A phenylalanine sits on a helix near the middle of this binding site, with greasy side chains around it and acidic ones farther out. It belongs to a HEAT repeat domain-containing protein from a Thorarchaeota archaeon, or possibly just one domain of it. Every structure and binding outcome here is an estimate from a prediction model, and none was measured.

The target: MVDELLREIKSEDQQVVLNAIDRLGILPDSDATSALTACLKDPRYMVRLFAAVQLGERKDPSAIPSLIESLHDSSLFVRQTAAGALENIGGPKALAAVKKAEAEGLLLDELPDGIILGPV

The starting binder, a nanobody: QVQLVESGGGLVRTGGSLRLSCAASGSSLRFSIVKWYRQAPGLQREWIATILPFGRTIYASSVEGRFTGSRENEETVYLYLNNLEPEDTAVYYCEVLSNDDGRFYWGQGTQVTVSS

Folding the sequences together gives this model.
């Protein structure tokens, strides 16, 4: 099962990858955490976002360094999700990193007049 | 197929309060990103709040301190609107980025009208 999921996260089909990420999220295996952490480097922001959600749900502290890096992701969605995941895992390093990211304005979702984010 | 329905709008006086709901059917909102927007007549859509997985909510400065987002169950997200002013009059909608399929969903909106 883990081996099949490890292959699926390499797929060019985003939906296949997202489905595999969801299944990795509920596996107790430490290989699942490593696979999800690798997904935080995927060029597709949706893959990185889903990986951050699942890492936060797993509450495995070994993901904290990679999630801290995600606080500087190019995608606002990924930055915000990484902050939530870090708060859910907890611990002094995770919480301090979130506070620093907030102070730097990295988590704000304010739109100038007339600008709409997202597919609409 | 996910369907979203906003509800809870209505007519209130200045200083009043409302609770808006963004309800999903056919899917869970448990780990979805939910954004609230509003649009007044003749204006562009304004982002007002983002409710993240795990309970964190981020607010636009125009509503911070007056509006509160909440996740109270896996199918519904709420936006509590307090100390409403006529400038808050708008159609309010939620946008959901579904964790189940990675797609964006929009409701049709709920009208909030604040009278003086």
């Amino acid at each position: 099962m883990v081996d099949e999921l490890l292959r699926e996260i390499k797929s060019e089909d985003q939906q296949v990858v997202l489905n595999a990420i969801d299944r990795l999220g509920i596996l107790p295996d430490s290989d699942a955490t490593s696979a999800l952490t690798a997904c935080l480097k995927d060029p597709r922001y949706m893959v990185r976002l889903f990986a951050a959600v699942q890492l936060g749900e797993r509450k495995d502290p070994s993901a904290i360094p990679s999630l801290i890096e995600s606080l500087h992701d190019s995608s606002l969605f990924v930055r915000q999700t990484a902050a939530g995941a870090l708060e859910n895992i907890g611990g002094p390093k995770a919480l301090a990193a979130v506070k620093k990211a907030e102070a730097e304005g990295l988590l704000l979702d304010e739109l100038p007049d007339g600008i709409i984010l997202g597919p609409v | 197929q996910v369907q979203l329905v906003e509800s809870g709008g209505g007519l209130v006086r200045t200083g009043g309060s409302l609770r808006l709901s963004c309800a999903a059917s056919g899917s869970s909102l448990r780990f979805s990103i939910v954004k609230w927007y509003r649009q007044a007549p003749g204006l562009q859509r304004e982002w007002i709040a983002t409710i993240l997985p795990f309970g964190r909510t981020i607010y636009a400065s125009s509503v911070e301190g007056r509006f509160t987002g909440s996740r109270e169950n896996e199918e519904t997200v709420y936006l509590y609107l307090n100390n409403l002013e006529p400038e808050d009059t708008a159609v309010y909608y939620c946008e959901v980025l579904s964790n189940d399929d990675g797609r964006f969903y929009w409701g049709q909106g709920t009208q909030v009208t604040v009278s003086s």

That phenylalanine is Phe77 (numbering is sequential along each chain, with no antibody scheme). In the starting model it was covered by the nanobody's Ile33, Lys35 and Phe104, while the nanobody's Phe54 lay across neighboring helices. Salt bridges ran from Arg30 to the target's Glu57, from Lys35 to its Asp109, and from Arg56 to its Glu87 and Glu102. At each step, a script mutated the best nanobody so far, the working design, and the variant was compared with it.

The first step, D101E/G102S, ranked lower than the start. Both positions lie in CDR3, where Asp101 had no lasting contact and Gly102 only grazed the target's Met46. The variant could not be placed with confidence, and such sparse contacts don't explain why.

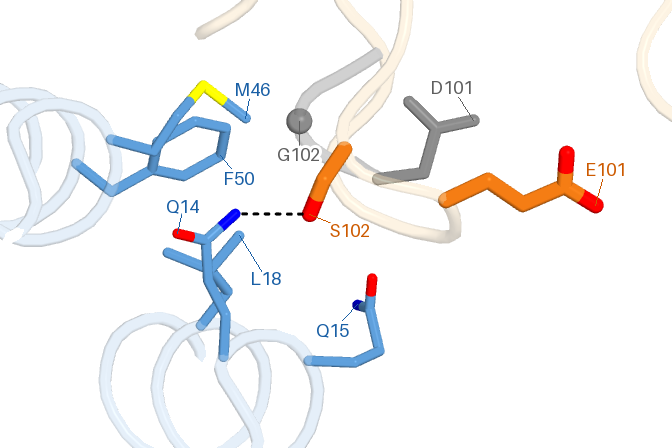
D101E/G102S near the target's Gln15, Leu18, Met46 and Phe50, with old side chains in gray, new ones in orange and target residues in blue. Only one of the repeated predictions is pictured each time, with dashes for its possible hydrogen bonds; the text counts only contacts that most of the models share.

L52I/G102A left the ranking essentially unchanged. In CDR2, Ile52 kept the leucine's contact with the target's Gln80 and added Ala83, while the new methyl group of Ala102 rested on the target's Met46. These modest nonpolar additions seemed to fit without earning anything, and the start remained the working design.

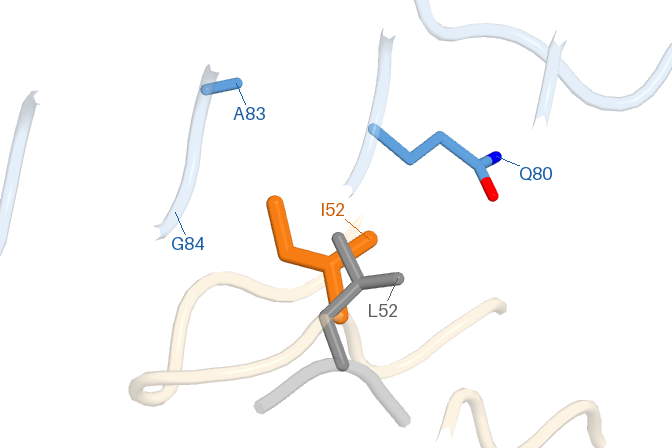
L52I beside the target's Gln80, Ala83 and Gly84.

L52V/S98D was predicted to bind far worse. It shortened the side chain lying against the target's Gln80 and put an acid at a CDR3 position with no steady contact. No reliable pose emerged. Valine may have reached too little of the surface, or aspartate may have been unwelcome near an acidic target.

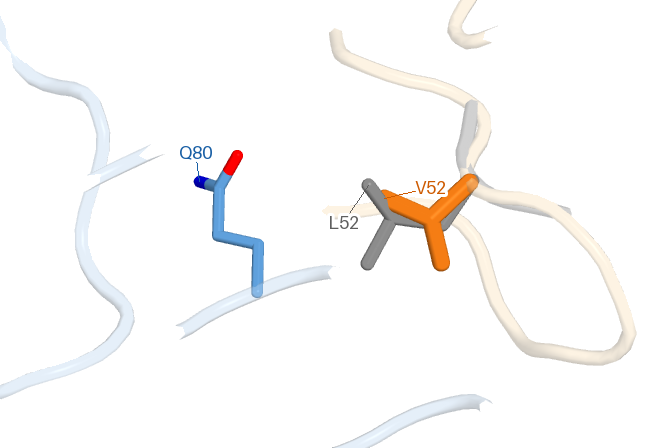
L52V overlaid beside the target's Gln80.

S98Y/N99V also came out far behind in the prediction. In CDR3, Asn99 had leaned on the target's Phe50, whereas Ser98 had no regular partner. A bulky ring next to a branched valine could have reshaped the loop, but without a trustworthy pose that remains a guess.

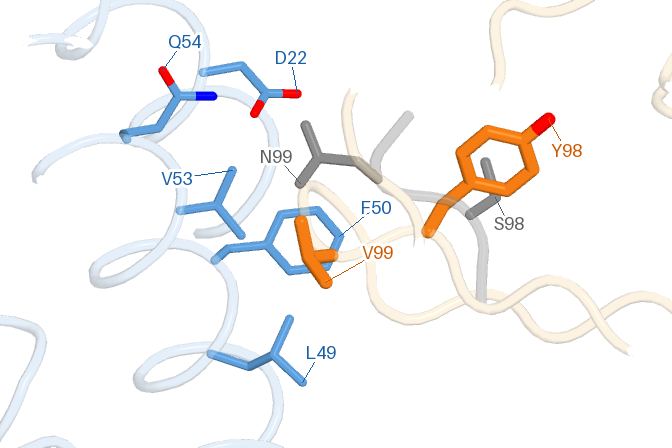
S98Y/N99V overlaid near the target's Asp22, Phe50 and Val53.

I33M/P53S/R56Y was predicted to destabilize the complex severely, and its placement was uncertain. Ile33 in CDR1 had touched the target's Phe77, and Pro53 in CDR2 had brushed its Gly84. The clearest chemical loss was nearby at Arg56, since tyrosine cannot form salt bridges with the target's Glu87 and Glu102. Losing the proline may also have loosened the loop.

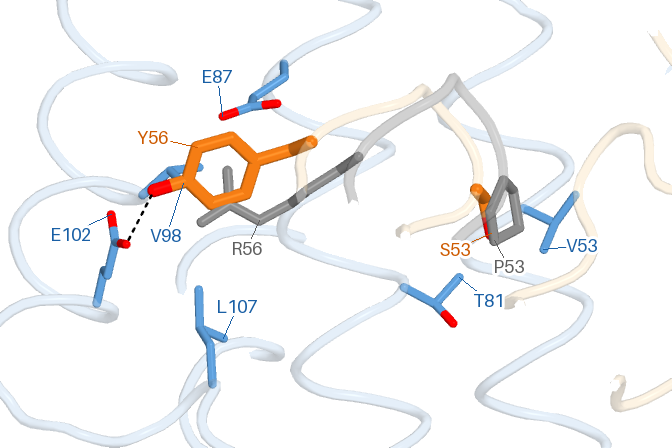
P53S/R56Y with the target's Val53, Thr81, Glu87 and Glu102.

With I58Q/R103W, the design ranked about where it had before. Ile58 in CDR2 had rested against Leu107 in a target loop, and the glutamine instead hydrogen-bonded to the backbone of Leu107 and Asp109. The pose shifted, bringing Arg56 onto the target's Ala83, while CDR3 position 103 stayed out of steady contact. The exchange of nonpolar for polar contact looked roughly even, and it was not kept.

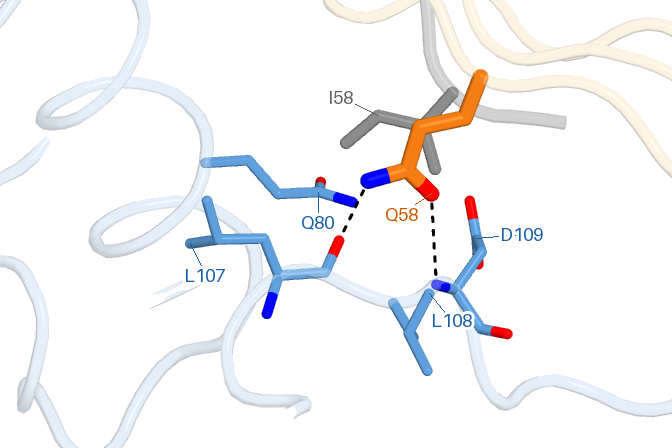
I58Q beside the target's Gln80, Leu107, Leu108 and Asp109.

T57V/I58M/N99R ranked far lower. Thr57 in CDR2 had no stable contact to lose, but the other mutations put long, flexible side chains where Ile58 had met the target's Leu107 and Asn99 its Phe50. The model settled on no convincing arrangement, so the contacts offer no explanation.

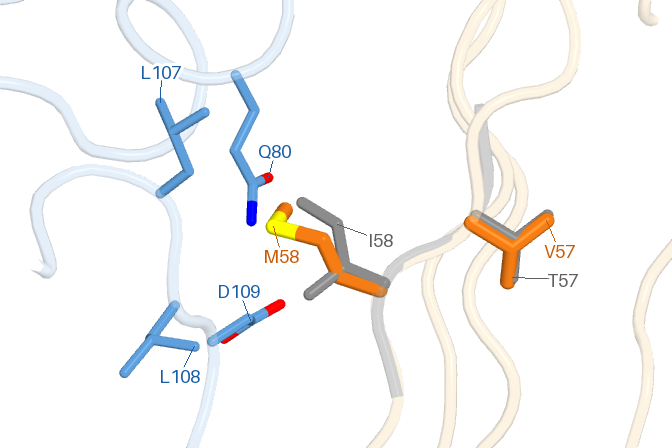
T57V/I58M overlaid near the target's Gln80, Leu107 and Asp109.

I33L/R56Q was predicted to diminish binding and gave no dependable pose. Leucine is a conservative replacement for the isoleucine on the target's Phe77. Glutamine, however, lacks the charge that paired Arg56 with the target's Glu87 and Glu102, which makes it the likelier cause.

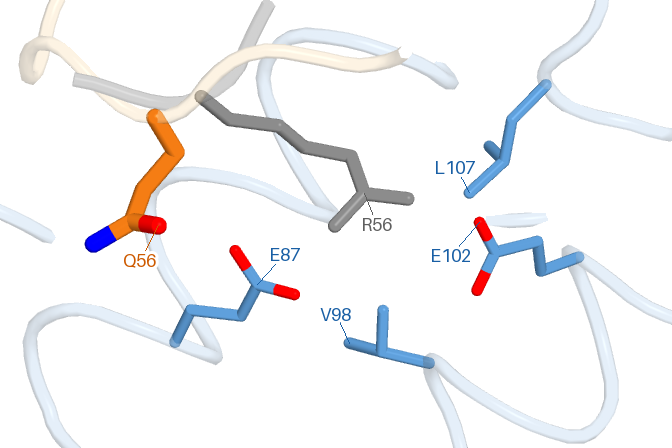
R56Q facing the target's Glu87, Val98, Glu102 and Leu107.

For F31E/G102S, predicted binding was much worse. Phe31 in CDR1 had lain against the target's Val53 and Glu57, so the mutation put an acid where it could be repelled by another. The serine again replaced a glycine at the fringe of the target's Met46. With no confident placement, neither mutation could be singled out.

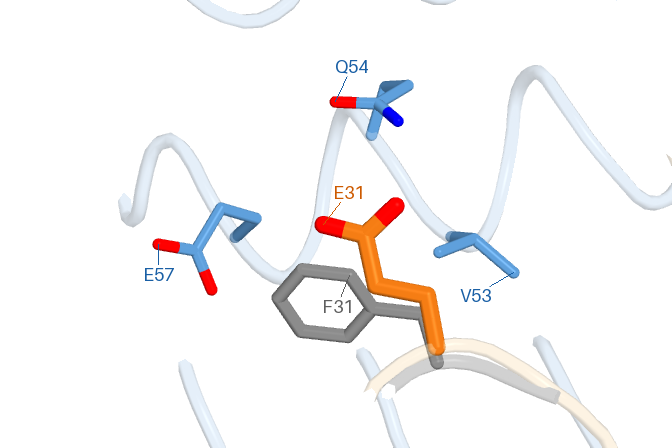
F31E overlaid near the target's Val53, Gln54 and Glu57.

I33L/N99R came out ahead in the prediction and became the working design. Leu33 sat on the target's Phe77 just as isoleucine had. Arg99 kept the asparagine's contact with Phe50 and extended to another target helix, where it lay along Leu18, hydrogen-bonded to that residue's backbone and to Asn19, and formed a salt bridge with Asp22.

Arginine's long stem and charged tip suit such a mixed greasy and acidic patch, and probably supplied the gain, though it was not tested alone. Leucine's acceptance here also strengthened the suspicion that R56Q had caused the earlier setback.

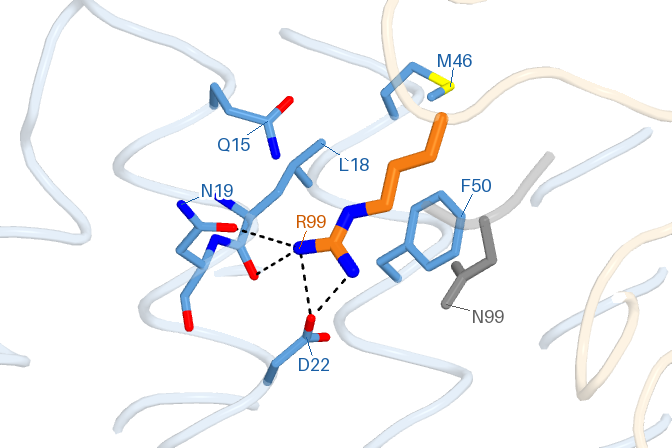
N99R overlaid among the target's Leu18, Asn19, Asp22 and Phe50.

F31V/F54M ranked far below this new working design. Phe54 in CDR2 had spread over the target's Val53, Gly56, Glu57, Gly84, Ala85 and Asn88, with Phe31 also touching Val53 and Glu57. Glycine and alanine leave shallow spaces on a helix that a flat ring can cover well. The variant had no reliable pose, plausibly because both rings were gone.

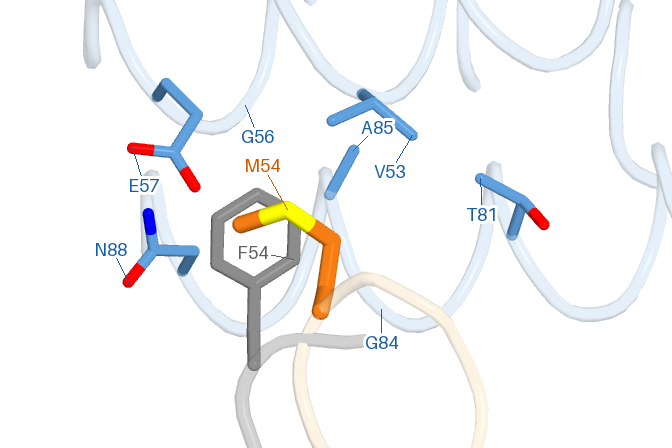
F54M over the target's Val53, Gly56, Glu57, Gly84, Ala85 and Asn88.

F31V/F54D/G102D was likewise predicted to bind far worse, with no clear docking position. It removed the same rings and added acids, one in place of the glycine near the target's Met46. Aspartate at 54 would be a poor cover for that shallow patch and could also repel the target's Glu57.

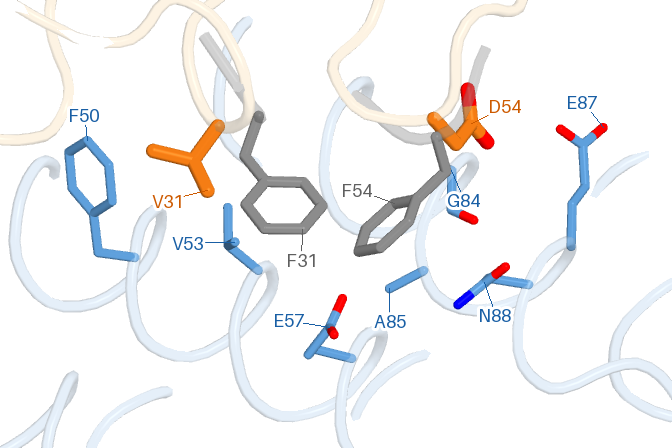
F31V/F54D overlaid near the target's Val53, Glu57, Gly84 and Asn88.

I58R/G102F came out behind in the prediction. Where Ile58 had touched the target's Leu107 and Leu108, arginine met Gln80 and Leu108, hydrogen-bonded to the Leu107 backbone and formed a salt bridge with Asp109. Phe102 settled against the target's Leu18 and Phe50.

But the pose moved. The nanobody's Lys35 and Trp47 lost their polar links to Asp109, and Arg99 lost its hydrogen bond to the Leu18 backbone. The new side chains may largely have competed for partners that were already engaged.

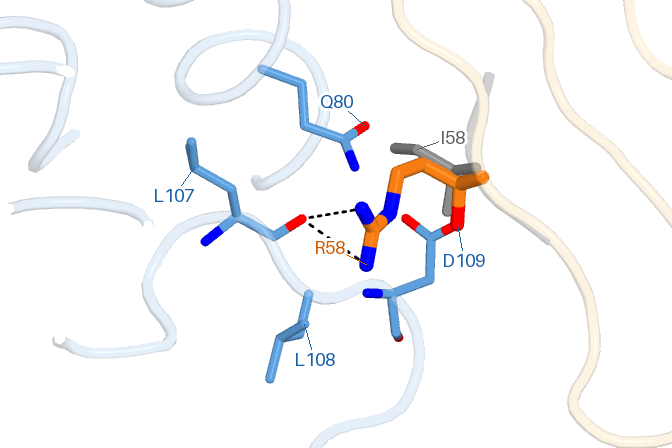
I58R overlaid beside the target's Gln80, Leu107, Leu108 and Asp109.

L52Y/T57V was predicted to boost binding, and both mutations were carried forward. Leu52 had reached only the target's Gln80, but the tyrosine ring also met Phe77. Val57 made no steady contact, so the added aromatic packing is the more natural explanation.

As the pose adjusted, Arg56 gained a hydrogen bond to the target's Gln80 and settled onto Ala83 and Gly84. Lys35 and Trp47 again gave up their links to the target's Asp109, which evidently were not indispensable.

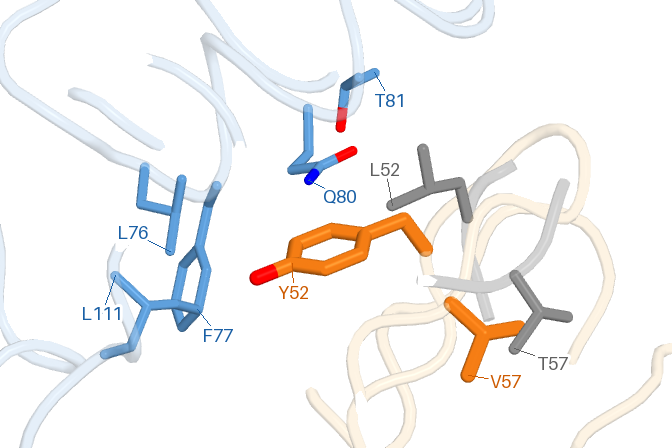
L52Y/T57V near the target's Leu76, Phe77, Gln80 and Thr81.

V34A/I58M/R103Q ranked higher still and became the working design. Ile58 had by then been resting on the target's Gln80, and the longer, more pliable methionine reached Leu76, Leu108 and Asp109. Neither Ala34 in CDR1 nor Gln103 in CDR3 held a steady contact, though either could have helped indirectly.

The pose shifted again. Arg30 and Phe31 let go of the target's Glu57, Phe31 also left its Val53, and Arg99 took over the Glu57 salt bridge. The framework's Glu74 ended up near that same acid, a possible repulsion. Notably, the design now held T57V, I58M and N99R, which together had ranked far lower on the starting sequence. Their value apparently depended on the residues around them.

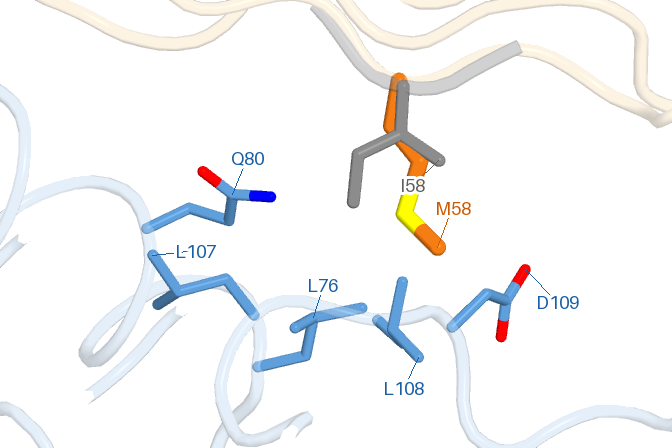
I58M among the target's Leu76, Gln80, Leu108 and Asp109.

S32R/Y52F was predicted to destabilize the complex. Ser32 in CDR1 had only skimmed the target's Phe50, whereas arginine lay on Phe50 and Val53 and formed a salt bridge with Asp22. Phe52 preserved the tyrosine's contacts with the target's Phe77 and Gln80. Meanwhile Arg99 lost its salt bridge with the target's Glu57, so the new arginine may have disturbed the existing one. A role for the missing tyrosine hydroxyl could not be excluded.

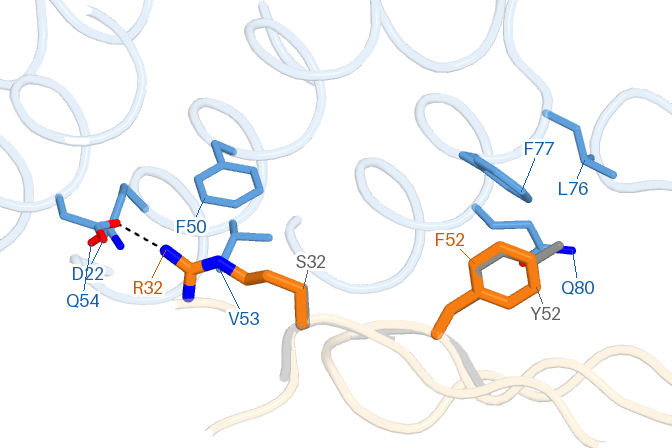
S32R/Y52F with the target's Asp22, Phe50, Val53, Phe77 and Gln80.

Y52L/F54G/M58I fell far behind in the prediction. Leu52 kept the target's Gln80 but not Phe77, Gly54 gave up the ring's whole patch, and Ile58 only brushed Gln80 and Leu107. In the shifted pose, Arg56 lost its hold on the target's Gln80, Ala83 and Gly84. The framework's Tyr37 and Gln44 found contacts near the target's C-terminus, but these seemed a poor substitute for the packing lost from CDR2.

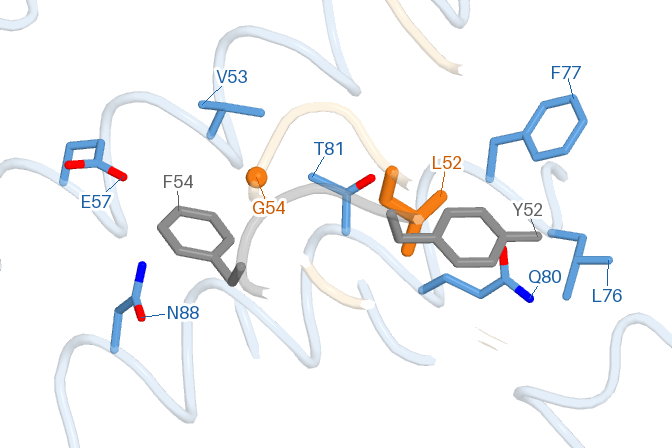
Y52L/F54G near the target's Val53, Glu57, Phe77, Gln80 and Asn88.

Y52N/F104V was predicted to bind much worse. Tyr52 in CDR2 and Phe104 in CDR3 had both pressed on the target's Phe77, and each gave way to a smaller, nonaromatic residue. No credible pose remained, consistent with a need to keep that ring well covered.

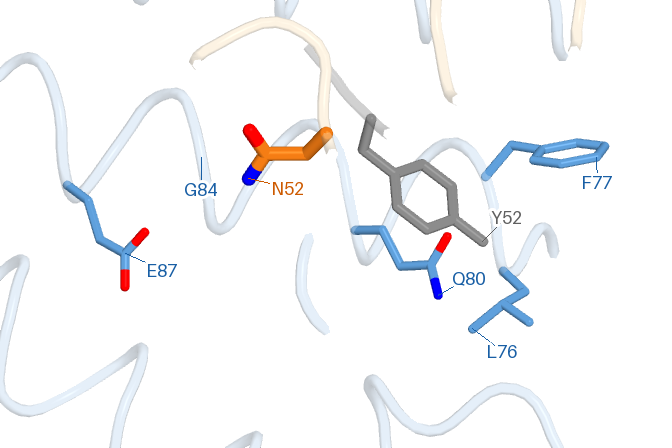
Y52N beside the target's Leu76, Phe77 and Gln80.

D101N/G102E/F104T ranked far lower. Asn101, like the aspartate before it, made only glancing contact near the target's Gln15. The nanobody's new Glu102 hydrogen-bonded to Gln15 and lay on Leu18 and Phe50, but brought its charge close to the target's Asp22. Thr104 no longer reached Phe77, and Asp100 lost its backbone hydrogen bond to Gln15. Lost aromatic packing and charge repulsion could both have contributed.

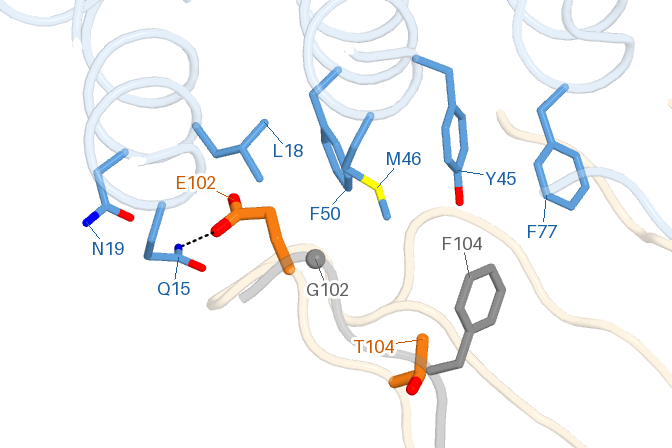
G102E/F104T near the target's Gln15, Leu18, Phe50 and Phe77.

The best design overall was therefore the one carrying I33L/V34A/L52Y/T57V/I58M/N99R/R103Q. It ranked far higher than the start, and its interface was predicted with confidence.

The final sequence: QVQLVESGGGLVRTGGSLRLSCAASGSSLRFSLAKWYRQAPGLQREWIATIYPFGRVMYASSVEGRFTGSRENEETVYLYLNNLEPEDTAVYYCEVLSRDDGQFYWGQGTQVTVSS

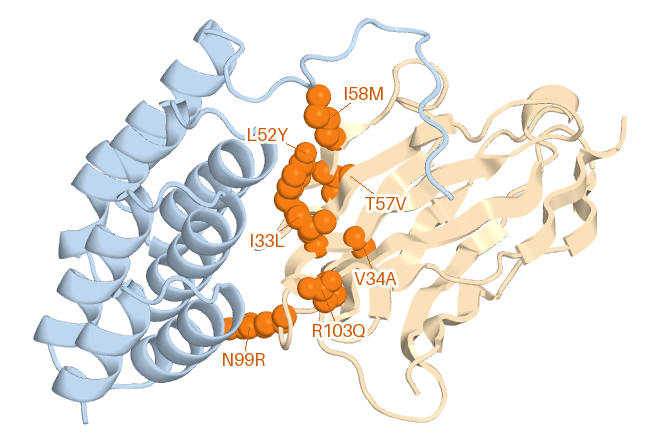
The whole final complex, with the target in pale blue, the nanobody in pale orange and side chains that differ from the start as orange spheres.

For this target, the predictions favor a nonpolar and aromatic cover over Phe77, supplied by the binder's Leu33, Tyr52 and Phe104. They favor a flat ring at binder position 54, on the shallow patch around the target's Gly56, Gly84 and Ala85, with Pro53 beside it on the target's Val53 and Thr81. At 58, methionine suited the target's Leu76 and Leu108 in the final setting. Around this core they favor well-placed positive charges: Arg56 for the target's Glu87 and Glu102, and Arg99, which paired with its Asp22 in one pose and its Glu57 in the final one.

The predictions argue against shrinking the rings at 52, 54 and 104, neutralizing Arg56, or placing acids near the target's Asp22 and Glu57. Extra arginines at 32 or 58 made salt bridges, yet those variants ranked lower as existing contacts gave way. Because mutations always came in groups, these preferences are inferences, and they favor judging each new contact together with whatever it displaces.